The target is a PaaI family thioesterase from Vibrio aestuarianus.

Target sequence: MTAQIVATEKMQGYRGVMQGGLISTLHDSAMTHCLFAKDIHAMTAELTVRYLSPVPLYQSLTVETTLIKQKRTIYYLDSSIFCGEQCLSTATAKFMCQGNNEYFKK

Starting antibody Fv, each chain numbered sequentially: VH: QVQLVQSGAEVKKPGSSVKVSCKASGGNPSVYLLSWVRQAPGQGLEWMGRILSRTGITNYAQKFQGRVTITADKSTSTAYMELSSLRSEDTAVYYCARREYKPRGDEKDRLYWGQGTLVTVSS VL: DIQMTQSPSSVSASVGDRVTITCRASQGISGGLAWYQQTPGKAPKLLIYAASKLESGVPSRFSGSGSGTDFTLTISSLQPEDFATYYCQQHGGQPSTFGPGTKVDIK

Co-folded model of the target and the binder:
């Protein structure tokens, strides 16, 4: 799954660049949407973010997310943020399935 | 280290298609994109398009939209660029270029180039 | 598409000279700019990425500066191996585009 966004001044941290917390939120939101598009209801259990280069404001950004694998109730996802051809940030995550009916299902 | 090896030179007739391959060996990249760039004899560099490593999503320069198809085969670590409806103006050296990014923050970005593939379009 | 221009189109210079090449984007690209060196018959070689960061193994006589729309490559003291064509490439917007090149010739 990919998404295009334009960073604005409301996302600003240090002069002219996107705040690190917002970068983390962008990764997490994109990964959550990736799972939702697959009808998977899971919540973030672990998120690791790498800040490779400053994320500029007022530029189109591409967020690429991928479901890497599933082991039982754990979903493993990756996410990358690009500006043009340059990768600015990456993230890895574990999402835990929100079991609701497994108790009575089998 | 990654090495990019491209397929050999080709001679094509106008109206036909060409498919150039770019095989990567070595290295263990986590995230990369691969671009195709061409250079006509005596001319500058011209960006054609790129493919993202994990999703296979492409972006093409408007000039080539509708004529170029970039694909990748993860099992063979090989990318392809196919250009259709060839014209004499498509005579050029075609390069693949791979930008690798690591999820670890203390490794530098790496850019690798293939050796180039001459495609000659003549009747 | 973002158009890139370069100035000058060519320059004749002597070993030891300071050479400055400029690149201008038709709209803002922040720091998403790279500089390449190319000798005839060879693939381009990356010199500078992110407008100002020196690629590993590139001599320190090469430097890059600029932001937004205006960017500069500087060779502080030209060496015999530096006679080549230099290209800028923007990768801050989609699609990526190259400048037309600047040829640096021996005087």
């Amino acid at each position: 799954m990919t998404a295009q966004i334009v960073a604005t001044e409301k996302m600003q941290g240090y002069r002219g660049v996107m705040q690190g917390g917002l970068i983390s939120t962008l990764h997490d939101s994109a990964m959550t949407h990736c799972l939702f598009a697959k009808d998977i209801h899971a919540m973030t259990a672990e998120l690791t973010v790498r800040y490779l280069s400053p994320v500029p404001l007022y530029q189109s950004l591409t967020v690429e997310t991928t479901l890497i694998k599933q082991k039982r109730t754990i979903y493993y996802l990756d996410s990358s943020i690009f500006c043009g051809e340059q990768c600015l940030s990456t993230a890895t995550a574990k999402f835990m399935c929100q079991g609701n009916n497994e108790y009575f299902k089998k | 280290q990654v090495q990019l090896v491209q397929s050999g030179a080709e001679v094509k007739k106008p109206g036909s298609s060409v498919k150039v391959s770019c095989k990567a060996s070595g290295g263990n990249p986590s995230v990369y994109l691969l671009s195709w760039v061409r250079q006509a004899p005596g001319q500058g560099l011209e960006w054609m398009g790129r493919i993202l490593s994990r999703t296979g999503i492409t972006n093409y320069a408007q000039k080539f939209q509708g004529r170029v198809t970039i694909t990748a085969d993860k099992s063979t670590s090989t990318a392809y660029m196919e250009l259709s409806s060839l014209r004499s103006e498509d005579t050029a050296v075609y390069y693949c270029a791979r930008r690798e990014y690591k999820p670890r923050g203390d490794e530098k970005d790496r850019l690798y180039w293939g050796q180039g593939t001459l495609v000659t379009v003549s009747s | 598409d973002i158009q890139m221009t370069q100035s000058p189109s060519s320059v004749s210079a002597s070993v030891g000279d300071r050479v400055t090449i400029t690149c201008r984007a038709s709209q803002g690209i922040s720091g998403g700019l790279a500089w390449y060196q190319q000798t005839p018959g060879k693939a381009p070689k990356l010199l500078i990425y992110a407008a100002s960061k020196l690629e590993s193994g590139v001599p320190s006589r090469f430097s890059g500066s600029g932001s937004g729309t205006d960017f500069t490559l500087t060779i502080s003291s030209l060496q015999p191996e530096d006679f080549a064509t230099y290209y800028c490439q923007q990768h801050g917007g989609q699609p990526s585009t190259f400048g037309p090149g600047t040829k640096v010739d021996i005087k």

Every structure and outcome here was computed rather than measured, so what follows is a model's prediction of binding.

## Variant 1: light H91Y

Light H91, in CDR-L3, rested against target E85 and shared a backbone hydrogen bond with it. With tyrosine there, the design outperformed the start in silico and became the incumbent, the design on which subsequent substitutions were made. Y91 kept those contacts and extended both kinds to target Q86, probably helped by its larger ring.

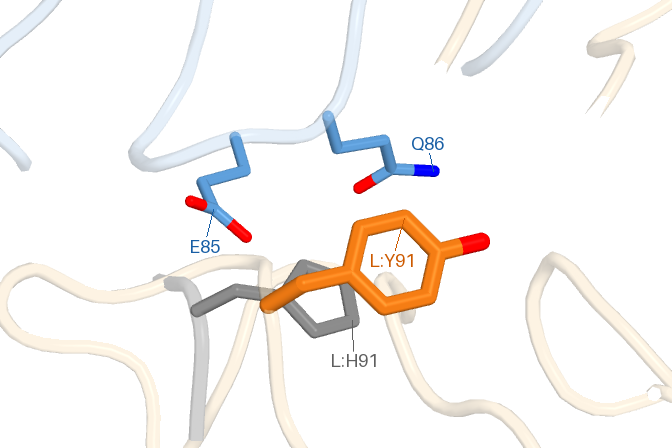
Light H91Y beside target E85 and Q86, with the old side chain gray, the new one orange and target residues blue. Each close-up shows one of several predicted models, with close polar atoms joined by dashes; the text counts only contacts that most of the models share.

## Variant 2: both CDR3 loops

Heavy Y101Q/E107W came with light Y91W/G92K. The old heavy residues touched target F82 and L52, respectively, while the light pair hydrogen-bonded to the target backbone from G84 to Q86. The modelled interface deteriorated sharply, and the antibody could not be placed reliably. Crowding from the larger light-chain residues is one possible cause.

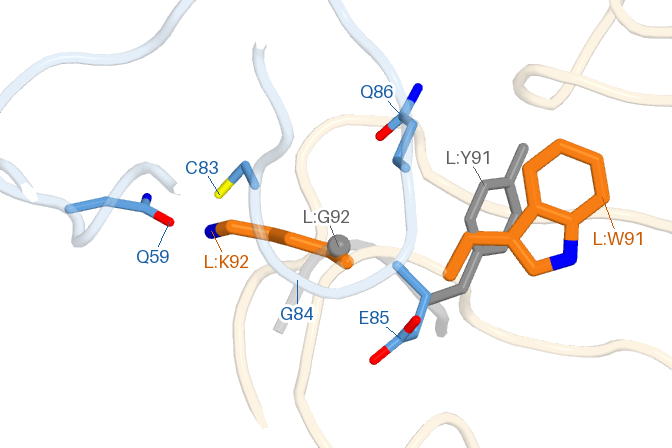
Light Y91W/G92K near target Q59 and C83 through Q86.

## Variant 3: heavy L52D

Heavy L52, in CDR-H2, lay against target E64. Swapping it for aspartate made no appreciable difference in silico, and the incumbent stayed. D52 put a negative charge beside E64, but heavy R54 switched its salt bridge from target D78 to E64, and heavy R50 gained one with target E85. These changes may have balanced out.

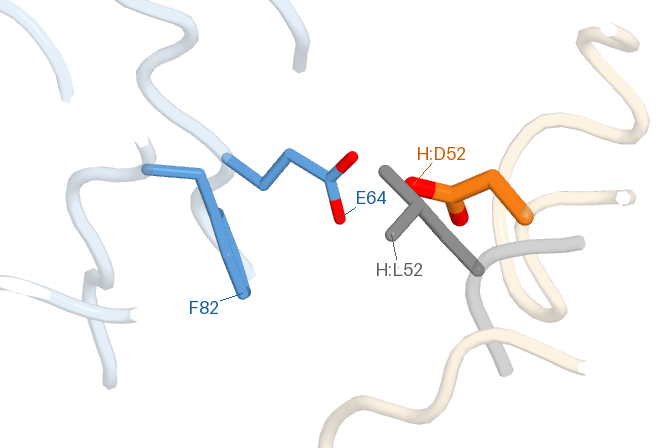
Heavy L52D with target E64 and F82.

## Variant 4: the heavy loops and CDR-L1

Heavy N28T/L52D/P103D was combined with light G32Y. Heavy N28 had no stable contact, heavy L52 touched target E64, heavy P103 lay on target D78 and T90, and light G32 grazed target Q86. The modelled interface improved, and all four substitutions were carried forward.

In a shifted pose, heavy D103 formed a salt bridge with target R50, and light Y32 covered target C83 and Q86. Heavy T28 remained uninvolved, while heavy D52 sat near target E64, which now paired with heavy R50. The new charge pairing and aromatic packing are plausible contributors, though neither was tested alone.

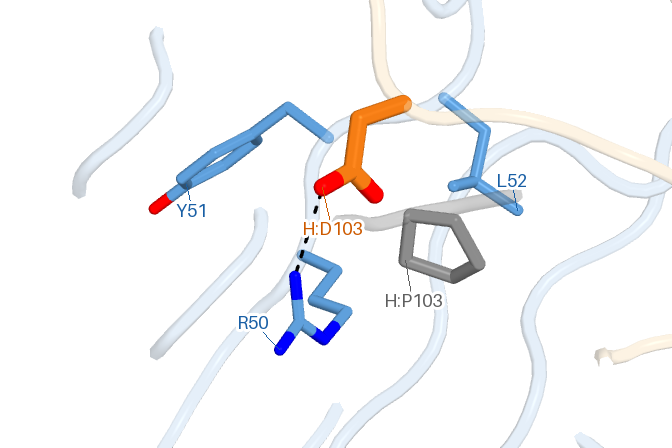
Heavy P103D with target R50, Y51 and L52, the old binder overlaid on the new pose.

## Variant 5: heavy S30D

Heavy S30, in CDR-H1, had no lasting contact with the target. The aspartate variant ran about level with the incumbent in silico and was not kept. D30 made a salt bridge with target R50, but light G92 lost its backbone bond to target G84, perhaps cancelling the gain.

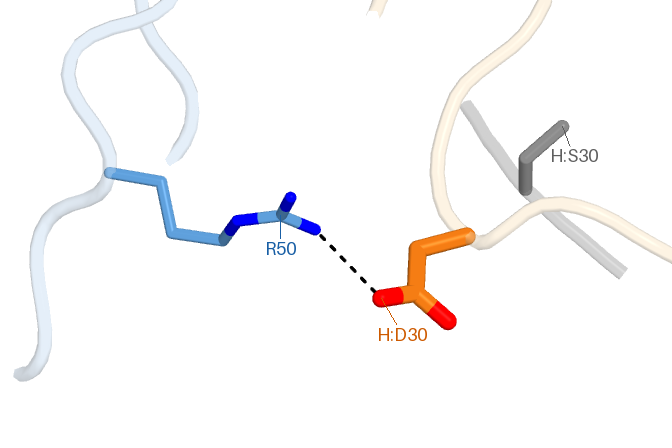
Heavy S30D next to target R50.

## Variant 6: CDR-H1, CDR-H2 and CDR-L3

This variant carried heavy L33Y/D52Y/I57L and light S96N. Heavy L33 had contacted target F82, heavy D52 and I57 sat by target E64, and light S96 brushed target E85. It underperformed badly in silico, with no dependable pose. The new tyrosines may have been too bulky for the space around F82.

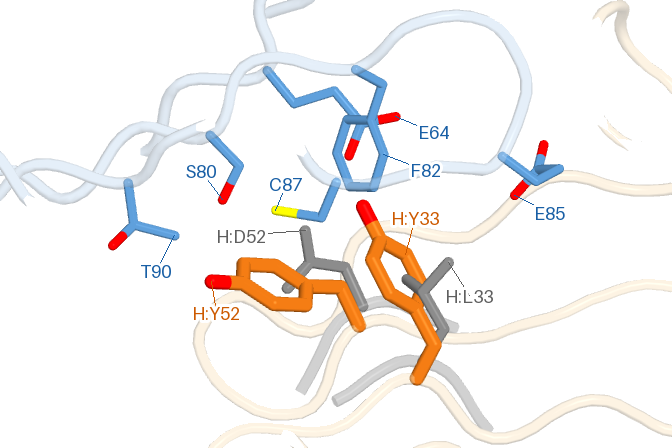
Heavy L33Y/D52Y overlaid on the earlier pose, near target E64, S80 and F82.

## Variant 7: CDR-H1 and CDR-L3

Heavy S30D/L33V was paired with light G92S/Q94T. Heavy S30 was unengaged and L33 touched target F82. Both light residues hydrogen-bonded to the backbone of target G84, and Q94 also bonded to target E85. The combination outperformed the incumbent in silico and replaced it.

Heavy D30 paired with target R50, heavy V33 still met F82, and light T94 kept a hydrogen bond to E85. Light S92 only skimmed target C83 and G84. Since S30D alone had been neutral, the gain probably needed at least one of its companions.

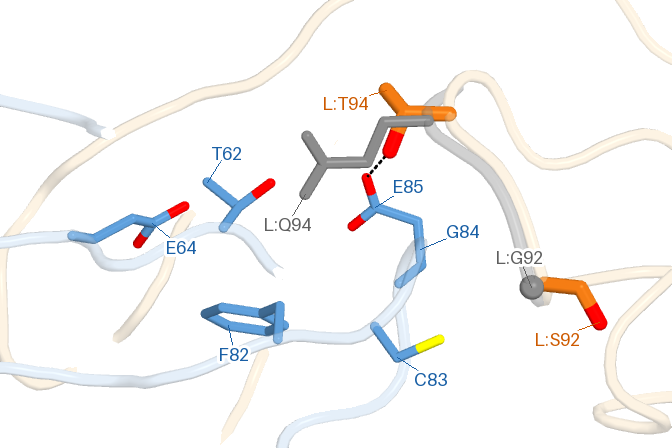
Light G92S/Q94T around target F82, C83, G84 and E85.

## Variant 8: heavy D109N and light I29V

Heavy D109 had only a glancing contact with target Q86, and light I29 had no regular partner. With asparagine and valine in their places, the modelled interface improved, giving a new incumbent.

Neither new residue engaged the target consistently. Elsewhere in CDR-H3, however, heavy R104 gained a backbone hydrogen bond with target L52, and heavy D106 bonded to target S53. The benefit may have been indirect, through the shape of that loop.

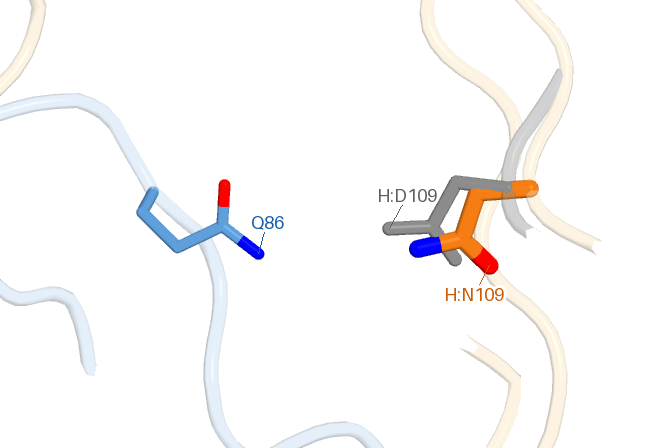
Heavy D109N with target Q86.

## Variant 9: CDR-H3 and CDR-L3

Next came heavy Y101T/D103N with light T94N/S96K. Heavy Y101 lay against target L52 and C87 and bonded to the C87 backbone, heavy D103 paired with target R50, and both light residues touched target E85. The variant fell far below the incumbent in silico and yielded no trustworthy pose. Removing an aromatic ring and a salt-bridging charge together could explain that.

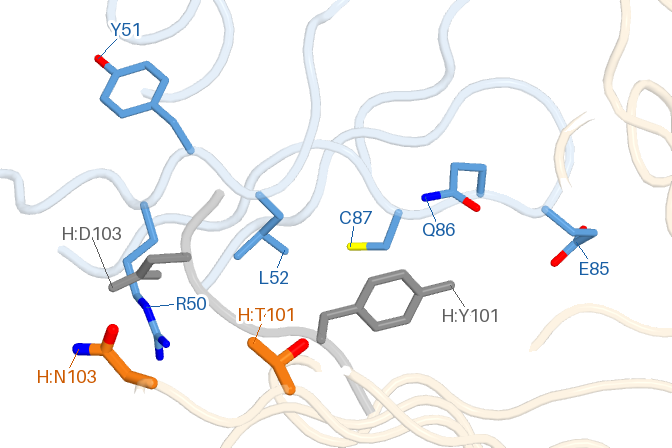
Heavy Y101T/D103N overlaid on the earlier pose, near target R50, L52 and C87.

## Variant 10: CDR-H1 and both CDR3 loops

Heavy V33A/D103E/R104T accompanied light S96N. In order, the old residues contacted target F82, R50, the Y51 and L52 backbone and, faintly, E85. A large deterioration of the modelled interface followed. Without a reliable pose, the damage could not be traced to any one substitution.

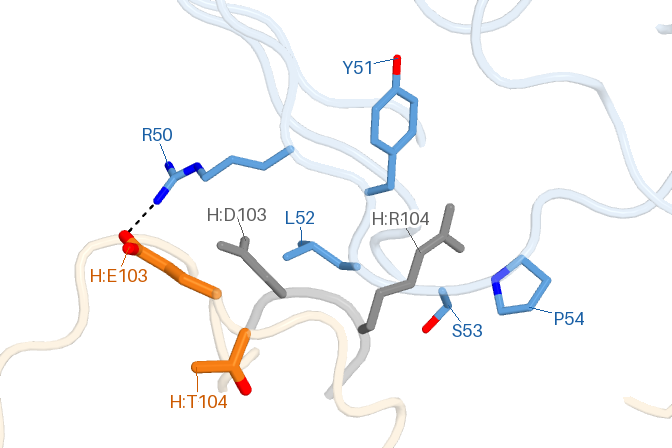
Heavy D103E/R104T alongside target R50 through P54.

## Variant 11: CDR-H2 and both CDR3 loops

Heavy D52S/T55I/G105D was joined by light T94N. The old residues hydrogen-bonded to target S80, E64, the L52 backbone and E85, respectively. This set underperformed by a wide margin in silico.

The pose moved. Heavy S52 bonded to E64 and heavy I55 leaned on target T2 and E64, but heavy D105 lacked the glycine's backbone bond and light N94 let go of E85. The salt bridge from heavy D30 to target R50 also disappeared. These scattered losses likely outweighed the new contacts.

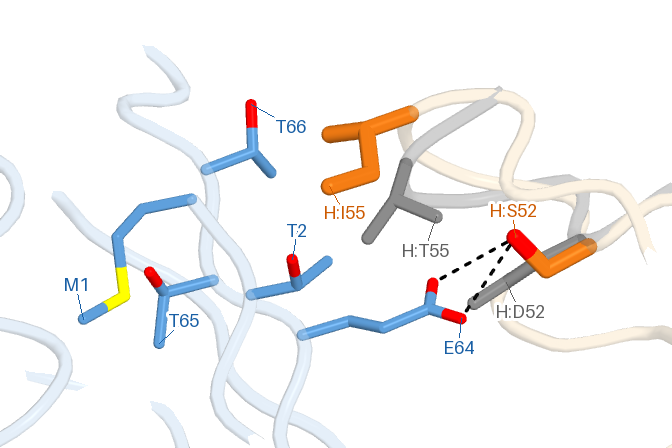
Heavy D52S/T55I near target T2 and E64, the old binder overlaid on the new pose.

## Variant 12: heavy G56L and light G93S

Heavy G56 had no persistent partner, and light G93 lightly brushed target G84 and E85. Replacing them with leucine and serine left the modelled interface essentially unchanged, so the incumbent stood. Contacts stayed the same too, suggesting that these side chains fitted but had little to grip.

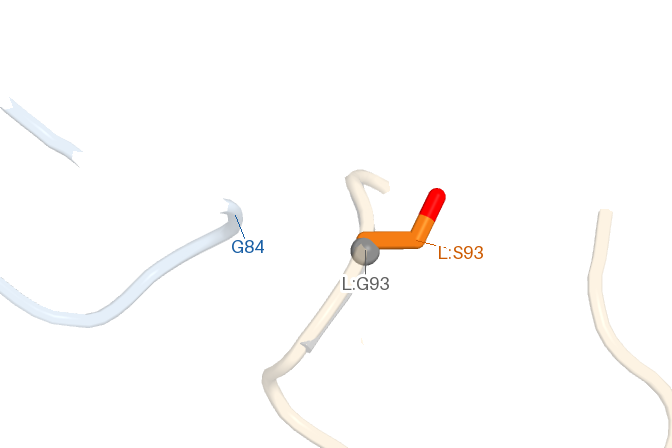
Light G93S beside target G84.

## Variant 13: heavy K102T/G105P

Heavy K102 grazed target L52, while heavy G105 shared a backbone hydrogen bond with it. The double substitution underperformed in silico. T102 still grazed L52, but P105 lost contact, and heavy R104 lost its backbone bond to target Y51. Proline lacks an amide hydrogen and restricts the backbone, so it may have disrupted this pairing.

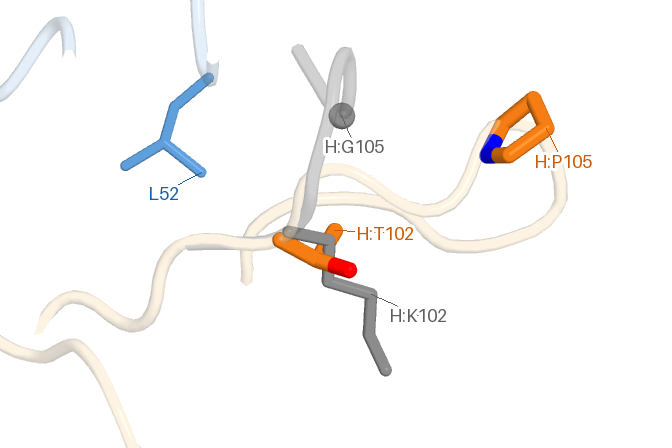
Heavy K102T/G105P with target L52.

## Variant 14: CDR-H2 and the light chain

Heavy D52S/I57L was tried with light S30D/S96D. Heavy D52 had contacted target S80 and F82, and heavy I57 target E64. Light S30 skimmed target Q59 and C83, and light S96 target E85. The modelled interface deteriorated severely.

Heavy L57 kept its contact and light D30 bonded to Q59, but heavy S52 hardly reached its neighbours, and CDR-H3 lost its backbone bonds to target L52. Light D96 pressed against E85, where like charges may have been costly.

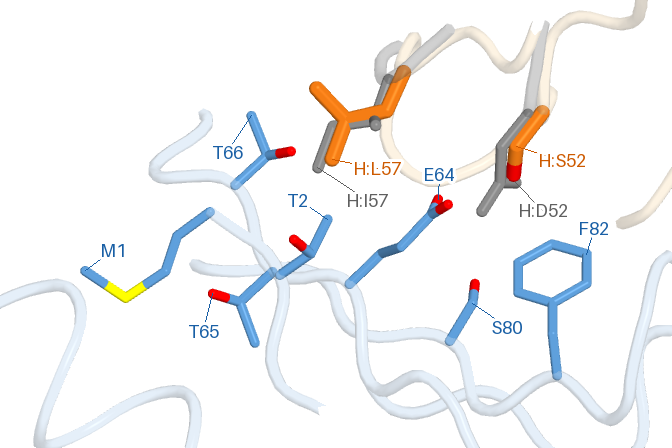
Heavy D52S/I57L near target E64, S80 and F82.

## Variant 15: the two CDR3 loops

Heavy R104Y/D106I came with light Y91D/S96K. The heavy pair had hydrogen-bonded along target Y51, L52 and S53. Light Y91 contacted target E85 and Q86, and light S96 just reached E85. In silico, the variant greatly underperformed.

Light D91 retained the E85 backbone bond and light K96 lay against E85. Heavy Y104 touched target L52 and P54, but the loop's hydrogen bonds to L52 and S53 vanished. The added packing apparently could not make up for them.

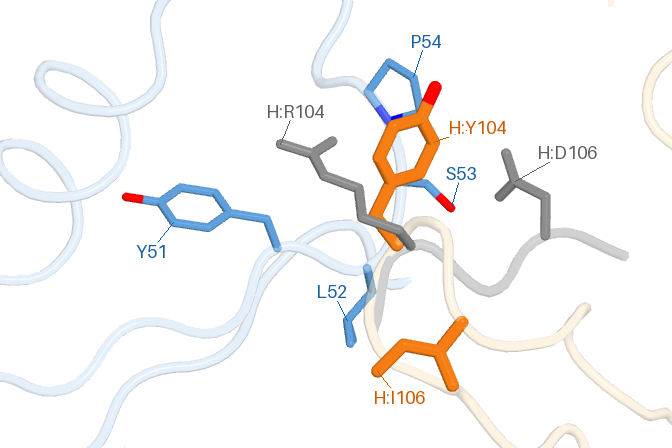
Heavy R104Y/D106I along target Y51, L52, S53 and P54.

## Variant 16: CDR-H3 and light S96

Heavy Y101F/D103R/G105L was combined with light S96D. The old heavy residues bonded to the target's C87 backbone, R50 side chain and L52 backbone, respectively, while light S96 grazed target E85. The modelled interface deteriorated steeply, leaving no credible pose. Phenylalanine lacks tyrosine's hydrogen-bonding hydroxyl, and both new charges would face like charges, so several causes are plausible.

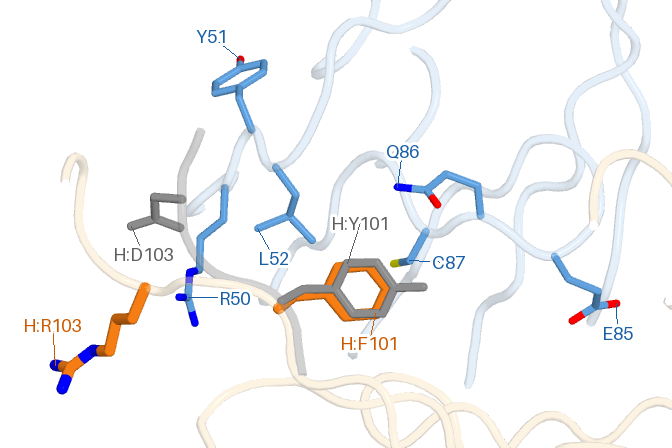
Heavy Y101F/D103R overlaid on the earlier pose, near target R50, L52 and C87.

## Variant 17: light K53T

Light K53, in CDR-L2, made no sustained contact with the target. The threonine variant underperformed the incumbent in silico. T53 was equally uninvolved, yet heavy R104 and D106 lost their bonds to target L52 and S53. The contacts do not explain how the effect travelled there.

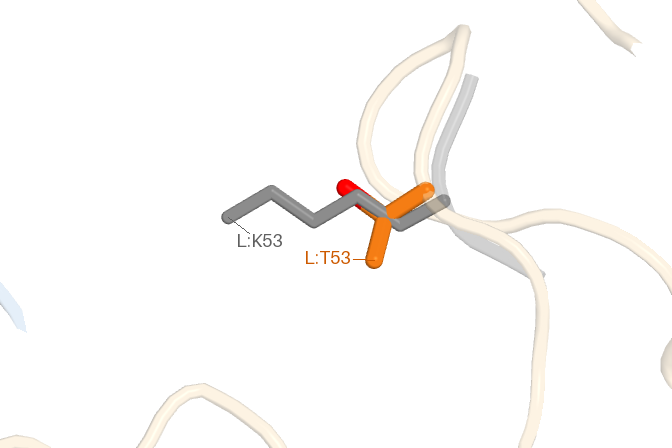
Light K53T, with no target residue close enough to draw.

## Variant 18: heavy L34Y/K102T

Heavy L34 had no stable target partner, and heavy K102 only brushed target L52. With tyrosine and threonine substituted, the modelled interface deteriorated. Neither position changed its contacts, but heavy T55 lost its hold on target E64. The tyrosine might have disturbed neighbouring loops, although K102T, shared with variant 13, could also be responsible.

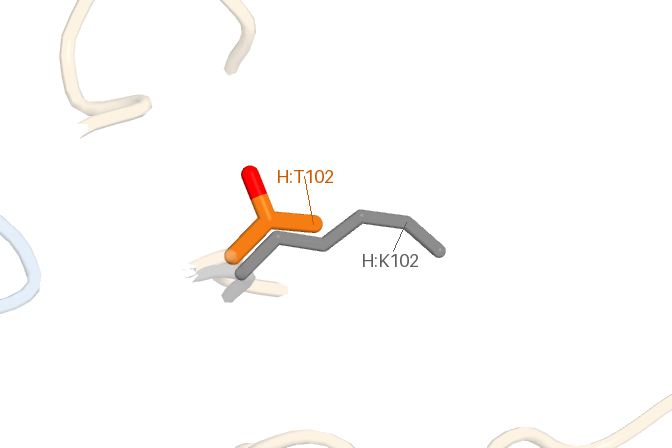
Heavy K102T, with no target residue near enough to show.

## The resulting design

The best design overall was variant 8, which far outperformed the start in silico and had a confidently predicted interface. It carried heavy N28T/S30D/L33V/L52D/P103D/D109N and light I29V/G32Y/H91Y/G92S/Q94T.

Final sequence: VH: QVQLVQSGAEVKKPGSSVKVSCKASGGTPDVYVLSWVRQAPGQGLEWMGRIDSRTGITNYAQKFQGRVTITADKSTSTAYMELSSLRSEDTAVYYCARREYKDRGDEKNRLYWGQGTLVTVSS VL: DIQMTQSPSSVSASVGDRVTITCRASQGVSGYLAWYQQTPGKAPKLLIYAASKLESGVPSRFSGSGSGTDFTLTISSLQPEDFATYYCQQYSGTPSTFGPGTKVDIK

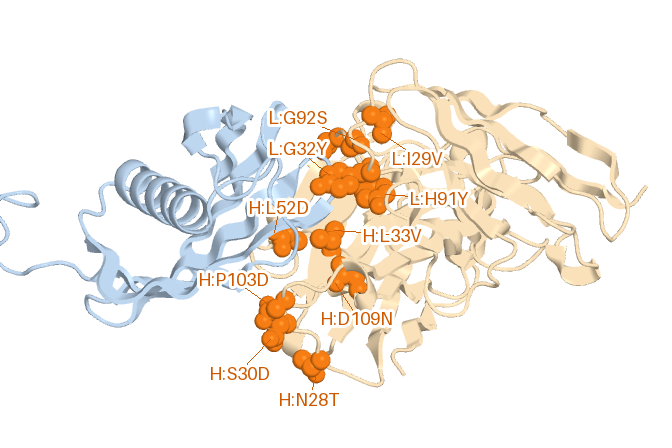
The final complex, with the target pale blue, the binder pale orange and side chains that differ from the start as orange spheres.

Around target C83 through Q86, the predictions favored tyrosines at light 32 and 91, with a hydrogen-bonding side chain such as threonine at light 94. Of all the retained substitutions, only light H91Y was shown to help on its own. Target E64 and E85 were met by the positive charge of heavy R50, and target D78 by heavy R54. Heavy T55 supplied a hydrogen bond to E64, while the compact heavy V33 and D52 fitted against target F82.

At target R50, the predictions favored aspartates at heavy 103 and, in combination with other changes, heavy 30. Nearby, they favored tyrosine at heavy 101, spanning target L52 and C87, and a heavy R104, G105 and D106 stretch able to hydrogen-bond along target Y51 through S53.

The predictions argued against replacing heavy Y101, D103 or G105, or the small serine at light 96. Every variant that did so underperformed, although each carried other substitutions too. Even positions away from the interface called for care, since light K53T alone weakened predicted binding.